User: The target is a DUF4468 domain-containing protein from Sphingobacterium.

Target sequence: MKRILLLTFMLIGCRLFAQEWKVVEWDGKSQGEIRSALKVWVADYFKSAKNVIQLDELDRIIIKGNNGIYEVSETKYGSIPVDYTLNFTIDFQIKDSKFRYLVKDLILKTPLVSFTPESLKLANDENRTAALKYKGNSRKAMESGADAIDRVLDRSKIFLSHLSEDIESIPLKTKSETENW

Starting minibinder: MIRILRILKRAGSKRSIEEAIKLLEEALKQLKDGKKKSGDEDEEDEETIEDAEDLIELAKNSPPANAIQYLGYIILIIEELIKRQRKRRRKRRR

Computed backbone of the complex, before any changes:
Amino acid sequence: MKRILLLTFMLIGCRLFAQEWKVVEWDGKSQGEIRSALKVWVADYFKSAKNVIQLDELDRIIIKGNNGIYEVSETKYGSIPVDYTLNFTIDFQIKDSKFRYLVKDLILKTPLVSFTPESLKLANDENRTAALKYKGNSRKAMESGADAIDRVLDRSKIFLSHLSEDIESIPLKTKSETENW
Amino acid sequence: MIRILRILKRAGSKRSIEEAIKLLEEALKQLKDGKKKSGDEDEEDEETIEDAEDLIELAKNSPPANAIQYLGYIILIIEELIKRQRKRRRKRRR
């Protein structure tokens, strides 16, 4: 009971990235027209709609996408790649003259392990605190590695912010393209 | 030693991280034992080995996200030690 309540509180209070439904108005477009436009946007954005679309129905499109983030931790003996892939889901729900979307299921992956952004941040902050117990090359390595992870988290946040802006701009960009051909 | 690097590239779980730590610890012990038997001693290597041993203990006591980076660092150290050993053997040949 006490541990379950604590975990629930930490999950609610420790979200690093906004995960909420956002409504995008698209006056003058039917549900079918919006569905078609979203599929075109997905194909342009991800370079292949076929590989990312998981569900494609009149009222709902589900996308599983990814974005590679490459960072480096410098050490006395060389550079260590800190190479993550941000996996995410976009859930589009479509009606006449509008759609809403939710970006969810955020996972930062390496070939070795996977993390939520929150678990990666928590582990990295604990490692920074632990680094204070060390000196010399060990401390420098811990700090350099922690800095690289913080940059991965920052670049993930920036990417997700730009993704949301790009989604919310779909009606304007589509209007411009159809009017200027 | 190259086999250990290949295994680490393919590992994708916490259990695989613990196995990787064991393999690197064993590799370092073999390298230290080989240095004793061949008489290939160097003070710079001793300091470098201590860095690797510290990082092994750190990896054992760290969360997976951080342990992976320490494994990478340990691998770099082992590669450096092998590189130094090869250079010393070339200098002694005539």
């Amino acid at each position: 009971m006490k541990r379950i309540l604590l975990l629930t509180f930490m999950l609610i209070g420790c979200r690093l990235f906004a995960q909420e439904w956002k409504v995008v108005e698209w006056d003058g477009k039917s549900q079918g027209e919006i569905r078609s436009a979203l599929k075109v946007w997905v194909a342009d954005y991800f370079k292949s709609a076929k590989n990312v679309i998981q569900l494609d129905e009149l009222d709902r499109i589900i996308i599983k996408g990814n974005n590679g983030i490459y960072e480096v931790s410098e050490t006395k003996y060389g550079s260590i790649p800190v190479d993550y892939t941000l996996n995410f889901t976009i859930d589009f729900q479509i009606k006449d003259s509008k759609f809403r979307y939710l970006v969810k299921d955020l996972i930062l992956k390496t070939p070795l392990v996977s993390f939520t952004p929150e678990s990666l941040k928590l582990a990295n902050d604990e490692n920074r605190t632990a680094a204070l117990k060390y000196k010399g090359n060990s401390r420098k390595a811990m700090e350099s590695g922690a800095d690289a992870i913080d940059r991965v988290l920052d670049r993930s946040k920036i990417f997700l912010s730009h993704l949301s802006e790009d989604i919310e701009s779909i009606p304007l960009k589509t209007k411009s393209e159809t009017e200027n051909w | 030693m190259i086999r250990i690097l290949r295994i680490l590239k393919r590992a994708g779980s916490k259990r695989s991280i613990e196995e990787a730590i064991k393999l690197l610890e064993e590799a370092l012990k073999q390298l230290k034992d080989g240095k004793k038997k061949s008489g290939d001693e160097d003070e710079e290597d001793e300091e470098t080995i201590e860095d690797a041993e510290d990082l092994i203990e750190l990896a054992k006591n760290s969360p997976p996200a951080n342990a992976i980076q320490y494994l990478g660092y340990i691998i770099l150290i082992i590669e450096e030690l092998i590189k130094r050993q090869r250079k010393r053997r070339r200098k002694r040949r005539r």

All structures and binding outcomes here are computed predictions rather than measurements.

The binder's Asn66, in helix 4, rests against the target's Asn127. Would Asn66→Met leave binding unaffected?

Expert: No, predicted binding rises. Met66 keeps that contact and also reaches the target's Ile149, so a longer, nonpolar side chain probably suits this spot. The binder's Asp54 gains contacts with the target's Tyr134 and Ser138, though its Gln69 loses a hydrogen bond. This variant becomes the parent sequence, on which further edits build.

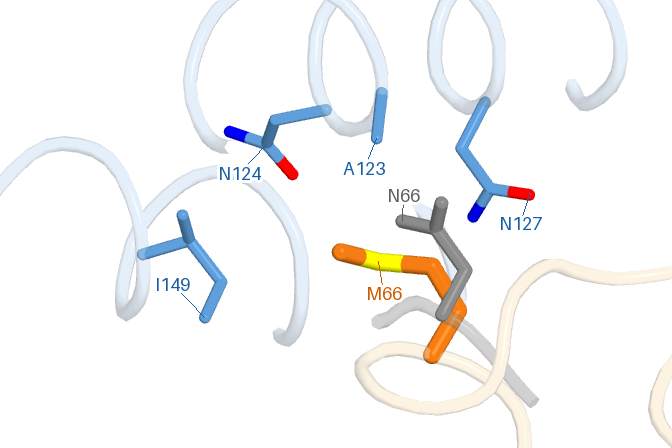
Asn66→Met beside the target's Asn127 and Ile149, with the old side chain gray, the new one orange and target residues blue. Throughout, dashed lines are the polar contacts of just the one model drawn; the text goes by what most predictions agree on, which may be fewer bonds.

User: The binder's Gln69, in helix 4, lies against the target's Gly145. How would Gln69→Thr change engagement?

Expert: Modelled engagement is about the same. The shorter Thr69 has no consistent contact with the target, which suggests that Gln69 contributes little here. The parent sequence stays.

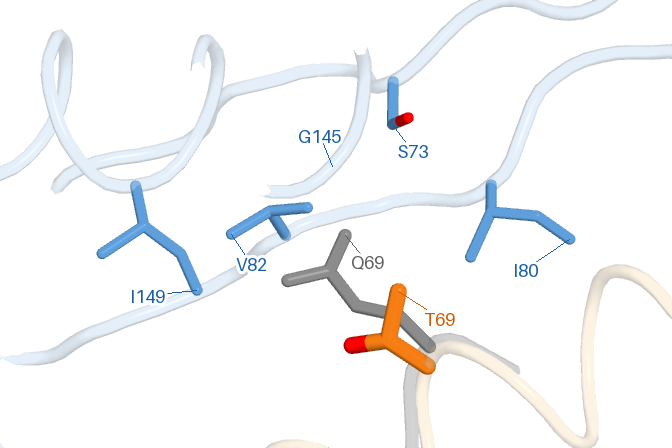
Gln69→Thr with the target's Ser73, Val82, Gly145 and Ile149.

User: The binder's Leu76, in helix 4, nestles against the target's Tyr77, Gly78 and Ile80. Predict the consequence of Leu76→Pro.

Expert: Engagement is probably far weaker, and no reliable bound arrangement emerges. Proline lacks the backbone NH that a helix needs, so it likely distorts helix 4 as well as giving up leucine's fit. The edit is dropped.

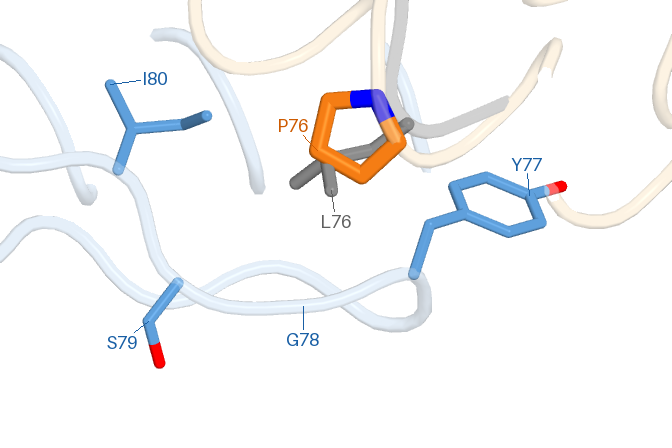
Leu76→Pro overlaid on the parent's pose, with the target's Tyr77, Gly78, Ser79 and Ile80.

User: The binder's Leu55, in helix 3, makes no lasting contact with the target. Does the Leu55→Tyr variant bind less or more avidly than the parent sequence?

Expert: More avidly, by prediction. Tyr55 lies against the target's Ser138 and Ala141, whose small side chains plausibly leave room for a ring. The binder's Glu47 also gains a salt bridge to the target's Lys76 and a hydrogen bond to its Asn137. Tyr55 joins the parent sequence.

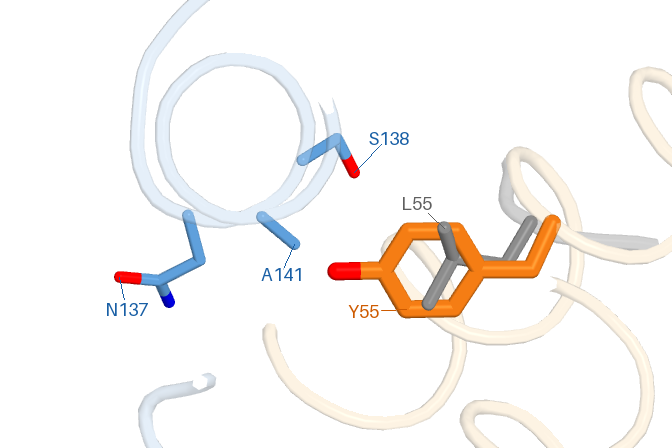
Leu55→Tyr with the target's Asn137, Ser138 and Ala141.

User: The binder's Asp51, in helix 3, touches and hydrogen-bonds to the target's Tyr77 and Asn137. Is it true that Asp51→Ser would leave binding unaffected?

Expert: No, computed binding drops sharply. Ser51 still touches Tyr77, but the hydrogen bonds disappear, and the binder's Glu47, Asp54 and Tyr55 lose contacts around the target's Asn137 and Ser138. A short hydroxyl side chain apparently cannot bridge the target's loop and helix as the carboxylate does. Asp51 stays.

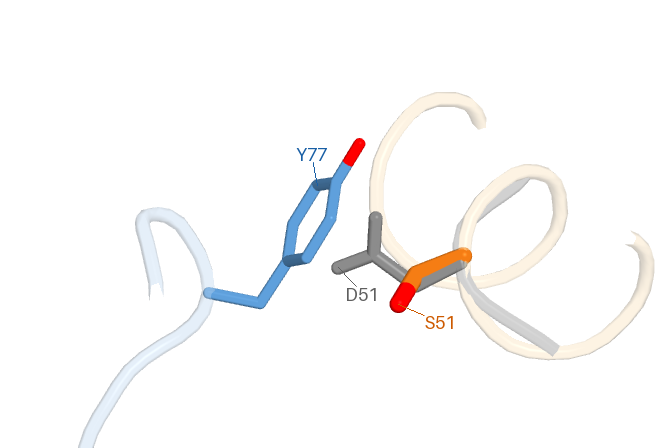
Asp51→Ser beside the target's Tyr77, with the parent binder overlaid on the variant's pose.

User: The binder's Glu80, in helix 4, only grazes the target's Tyr77. How would Glu80→Arg change engagement?

Expert: It weakens predicted engagement, even though Arg80 makes fuller contact with Tyr77. The contacts don't explain the loss, but the new positive charge may be unwelcome near the target's Lys76. Glu80 is retained.

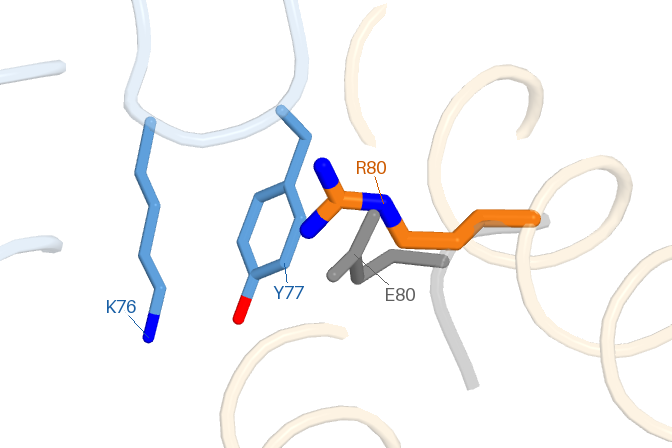
Glu80→Arg with the target's Lys76 and Tyr77.

User: Back at the binder's Leu76, against the target's Tyr77, Gly78 and Ile80, what do you predict for Leu76→Phe?

Expert: Probably much weaker engagement. Phe76 touches the target's Tyr77, Ser79 and Ile80 but leaves Gly78, while the binder's Glu47 and Asp51 lose their hydrogen bonds to the target's Asn137. The ring seems to fit poorly where leucine sits, disturbing the polar contacts of helix 3. Leu76 stays.

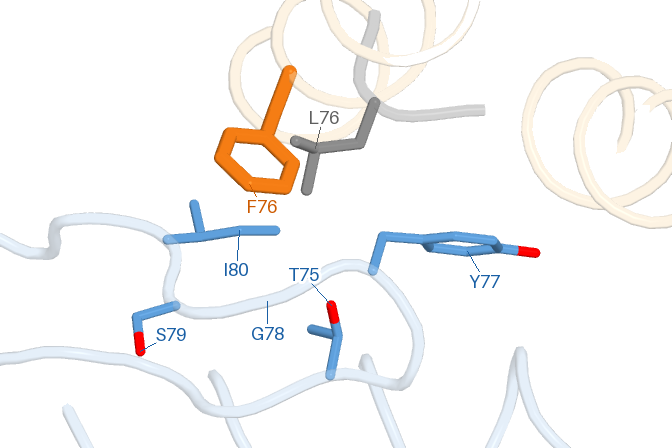
Leu76→Phe with the target's Thr75, Tyr77, Gly78, Ser79 and Ile80.

User: The binder's Tyr73, in helix 4, contacts the target's Thr75, Ile80 and Ala141, and hydrogen-bonds to its Ser73 and the Ala141 backbone. Is the Tyr73→Gln variant less or more avid than the parent sequence?

Expert: Less avid, in the model. Gln73 still touches Thr75 and Ile80 and forms a hydrogen bond to Thr75, but it loses Ser73 and Ala141. Tyrosine's ring and hydroxyl likely span the target's strand and helix in a way glutamine cannot. The edit is not kept.

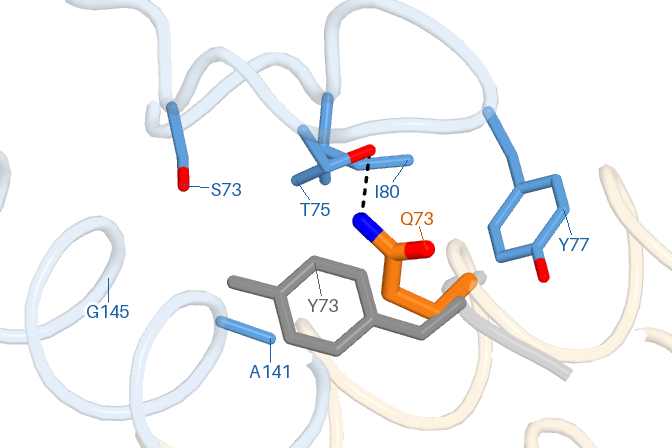
Tyr73→Gln with the target's Ser73, Thr75, Ile80 and Ala141.

User: The binder's Ile77, in helix 4, leans on the target's Tyr77. Would binding be unaffected by Ile77→Ala?

Expert: No, binding is expected to rise. Ala77 touches the same tyrosine, so the contacts offer no explanation. Alanine may relieve crowding, and it generally favors a helix more than isoleucine does. Ala77 enters the parent sequence.

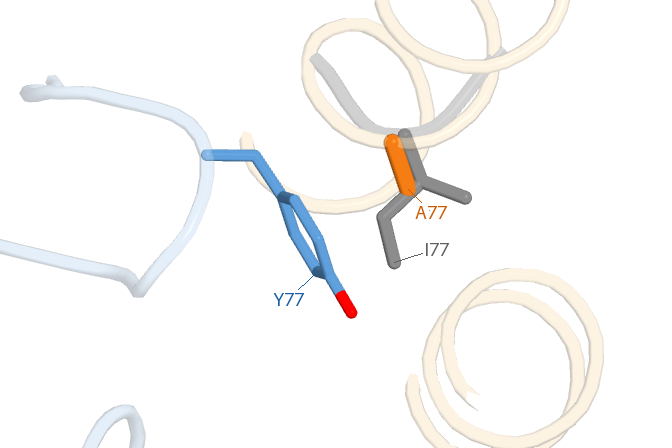
Ile77→Ala beside the target's Tyr77.

User: The binder's Asp51 still hydrogen-bonds to the target's Tyr77 and Asn137. What would Asp51→Thr do to engagement?

Expert: It greatly weakens modelled engagement. Thr51 only brushes the target's Tyr77, Asn137 and Ser138, without the hydrogen bonds. As with serine, a hydroxyl appears to be a poor substitute for the carboxylate. The parent sequence is unchanged.

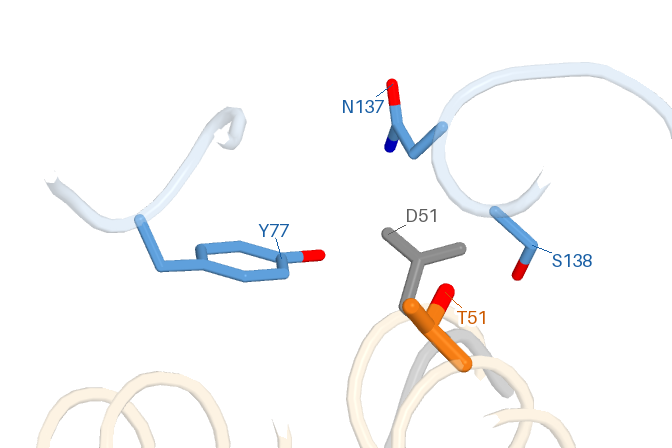
Asp51→Thr with the target's Tyr77, Asn137 and Ser138.

User: The binder's Glu57, in helix 3, makes only glancing contact with the target's Tyr134. Predict the consequence of Glu57→Asn.

Expert: Probably no real change in engagement. Asn57 forms a hydrogen bond to Tyr134, but this may be an exposed spot where water competes for such bonds. The edit is not carried forward.

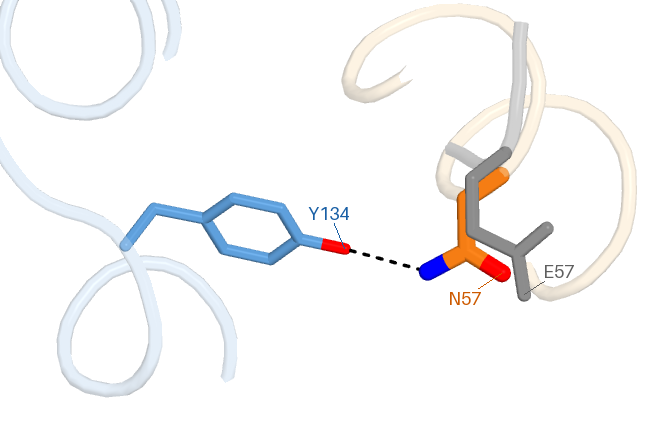
Glu57→Asn beside the target's Tyr134.

User: In the current parent sequence, Gln69 just skims the target's Ser73, Val82, Gly145 and Ile149. Does the Gln69→Tyr variant bind less or more avidly?

Expert: About equally avidly, as computed. Tyr69 settles against those residues and the target's Tyr84 and Ala148, and hydrogen-bonds to Tyr84. However, the binder's Glu47 and Asp54 lose hydrogen bonds, so gains and losses may cancel. With threonine also neutral, this position looks tolerant. Gln69 stays.

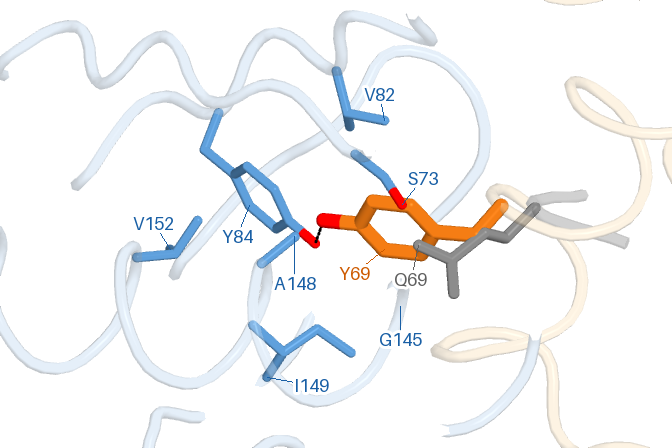
Gln69→Tyr with the target's Ser73, Val82, Tyr84, Gly145, Ala148 and Ile149.

User: The binder's Tyr70, in helix 4, hydrogen-bonds to the target's Asn127 and rests on its Met142. Is it true that Tyr70→Glu would leave binding unaffected?

Expert: Yes, predicted binding is essentially unaffected. Glu70 keeps the bond to Asn127 but loses Met142, which the binder's Tyr55 now touches. That, along with new hydrogen bonds from the binder's Glu57 and Ser62, may compensate for the missing ring. The parent sequence keeps Tyr70.

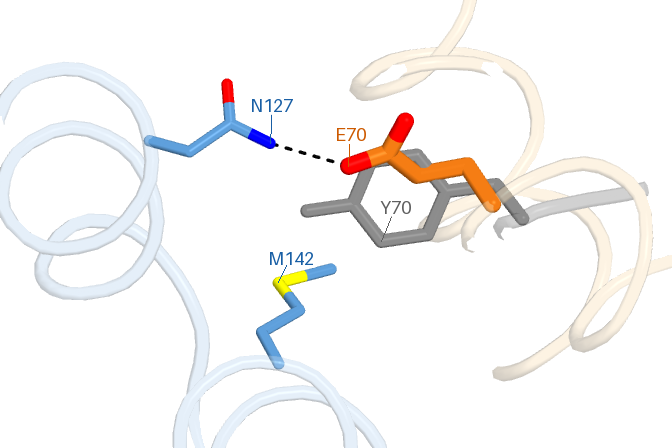
Tyr70→Glu with the target's Asn127 and Met142.

User: Now that the parent sequence carries Ala77, with Asp51 bonded to the target's Tyr77 and Asn137, how would Asp51→Ser change engagement?

Expert: It again weakens computed engagement, though less drastically than before. Ser51 has only marginal contact with the target's Tyr77, Asn137 and Ser138. The missing hydrogen bonds are once more the likely cause, and Asp51 stays.

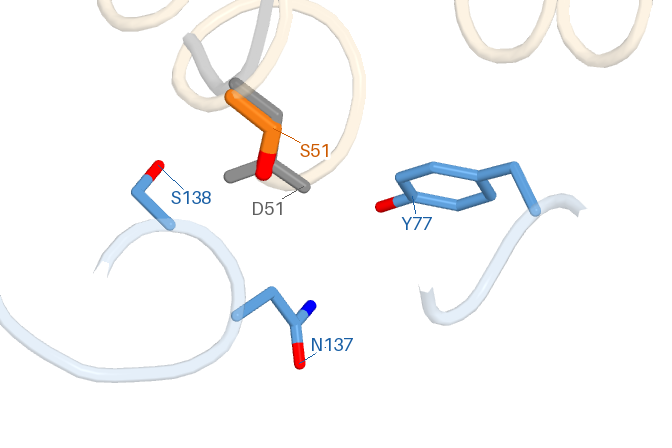
Asp51→Ser with the target's Tyr77, Asn137 and Ser138.

User: The binder's Pro63, in the loop before helix 4, has no steady hold on the target, while its Ala65, early in that helix, touches the target's Phe115. Predict the consequence of Pro63→Asn together with Ala65→Ser.

Expert: Probably stronger engagement. Asn63 sits against the target's Ala123 and hydrogen-bonds to its backbone and to Glu126 and Asn127. Ser65 keeps the Phe115 contact and also bonds to Asn127. Small polar side chains seem to suit this polar stretch of target helix, though neither edit can be credited alone. Both enter the parent sequence.

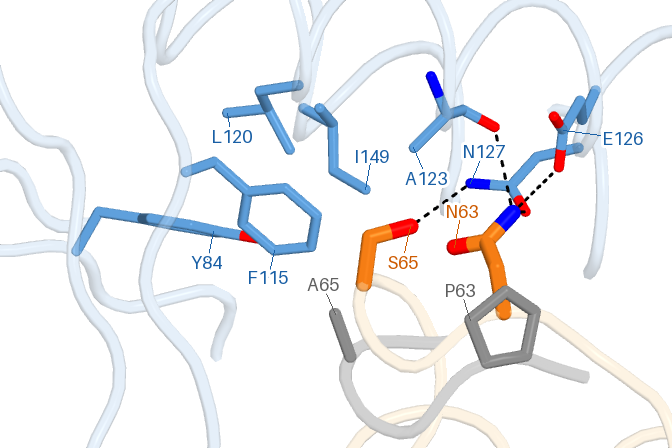
Pro63→Asn and Ala65→Ser with the target's Phe115, Ala123, Glu126 and Asn127.

User: The binder's Thr48, in helix 3, touches and hydrogen-bonds to the target's Tyr77, and its Leu76 lies along the target's Tyr77, Gly78, Ser79 and Ile80. Is a variant with Thr48→Ala and Leu76→Val less or more avid than the parent sequence?

Expert: Less avid, by prediction. Ala48 still touches Tyr77 but cannot form the hydrogen bond, and the shorter Val76 loses Gly78 and Ser79. The binder's Asn63, Ser65 and Gln69 also lose hydrogen bonds. Either edit or both could be responsible, and neither is kept.

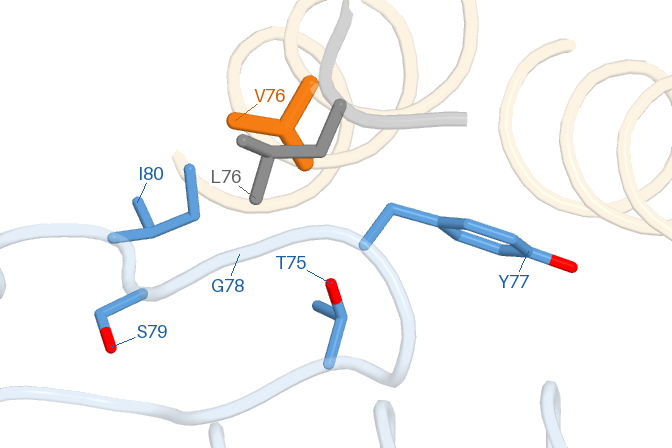
Leu76→Val with the target's Tyr77, Gly78, Ser79 and Ile80.

User: Which design comes out best overall?

Expert: The one carrying Leu55→Tyr, Pro63→Asn, Ala65→Ser, Asn66→Met and Ile77→Ala. It is predicted to bind far better than the starting design, with a confidently modelled interface.

Final sequence: MIRILRILKRAGSKRSIEEAIKLLEEALKQLKDGKKKSGDEDEEDEETIEDAEDYIELAKNSNPSMAIQYLGYIILAIEELIKRQRKRRRKRRR

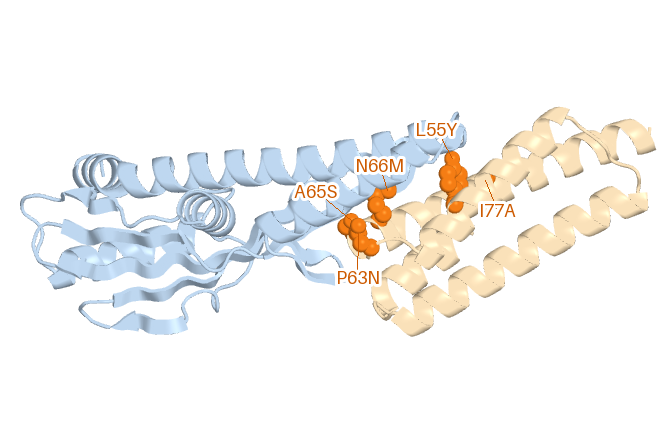
The whole final complex, with the target pale blue, the binder pale orange and side chains that differ from the start shown as orange spheres.

User: What does this target want from a binder?

Expert: The predictions favor a close fit around the target's Tyr77 loop and neighboring helices, supplied mainly by binder helices 3 and 4. The most sensitive binder positions are 51, where aspartate bridges the target's Tyr77 and Asn137, and 76, where leucine follows the target from Tyr77 to Ile80. Binder position 73 favors a tyrosine spanning the target's Ser73 and Ala141.

Around that core, the binder does better with tyrosine at 55 over the target's Ser138 and Ala141, methionine at 66 reaching the target's Ile149, and a small alanine at 77. Asn63 and Ser65 are favored as a pair, both hydrogen-bonding to the target's Asn127. Binder positions 57, 69 and 70 tolerate the replacements tried.

The predictions argue against serine or threonine at binder position 51, proline or phenylalanine at 76, glutamine at 73, arginine at 80, and Ala48 combined with Val76. Added contact alone does not ensure better predicted binding, especially when it comes at the expense of the hydrogen bonds around the target's Asn137.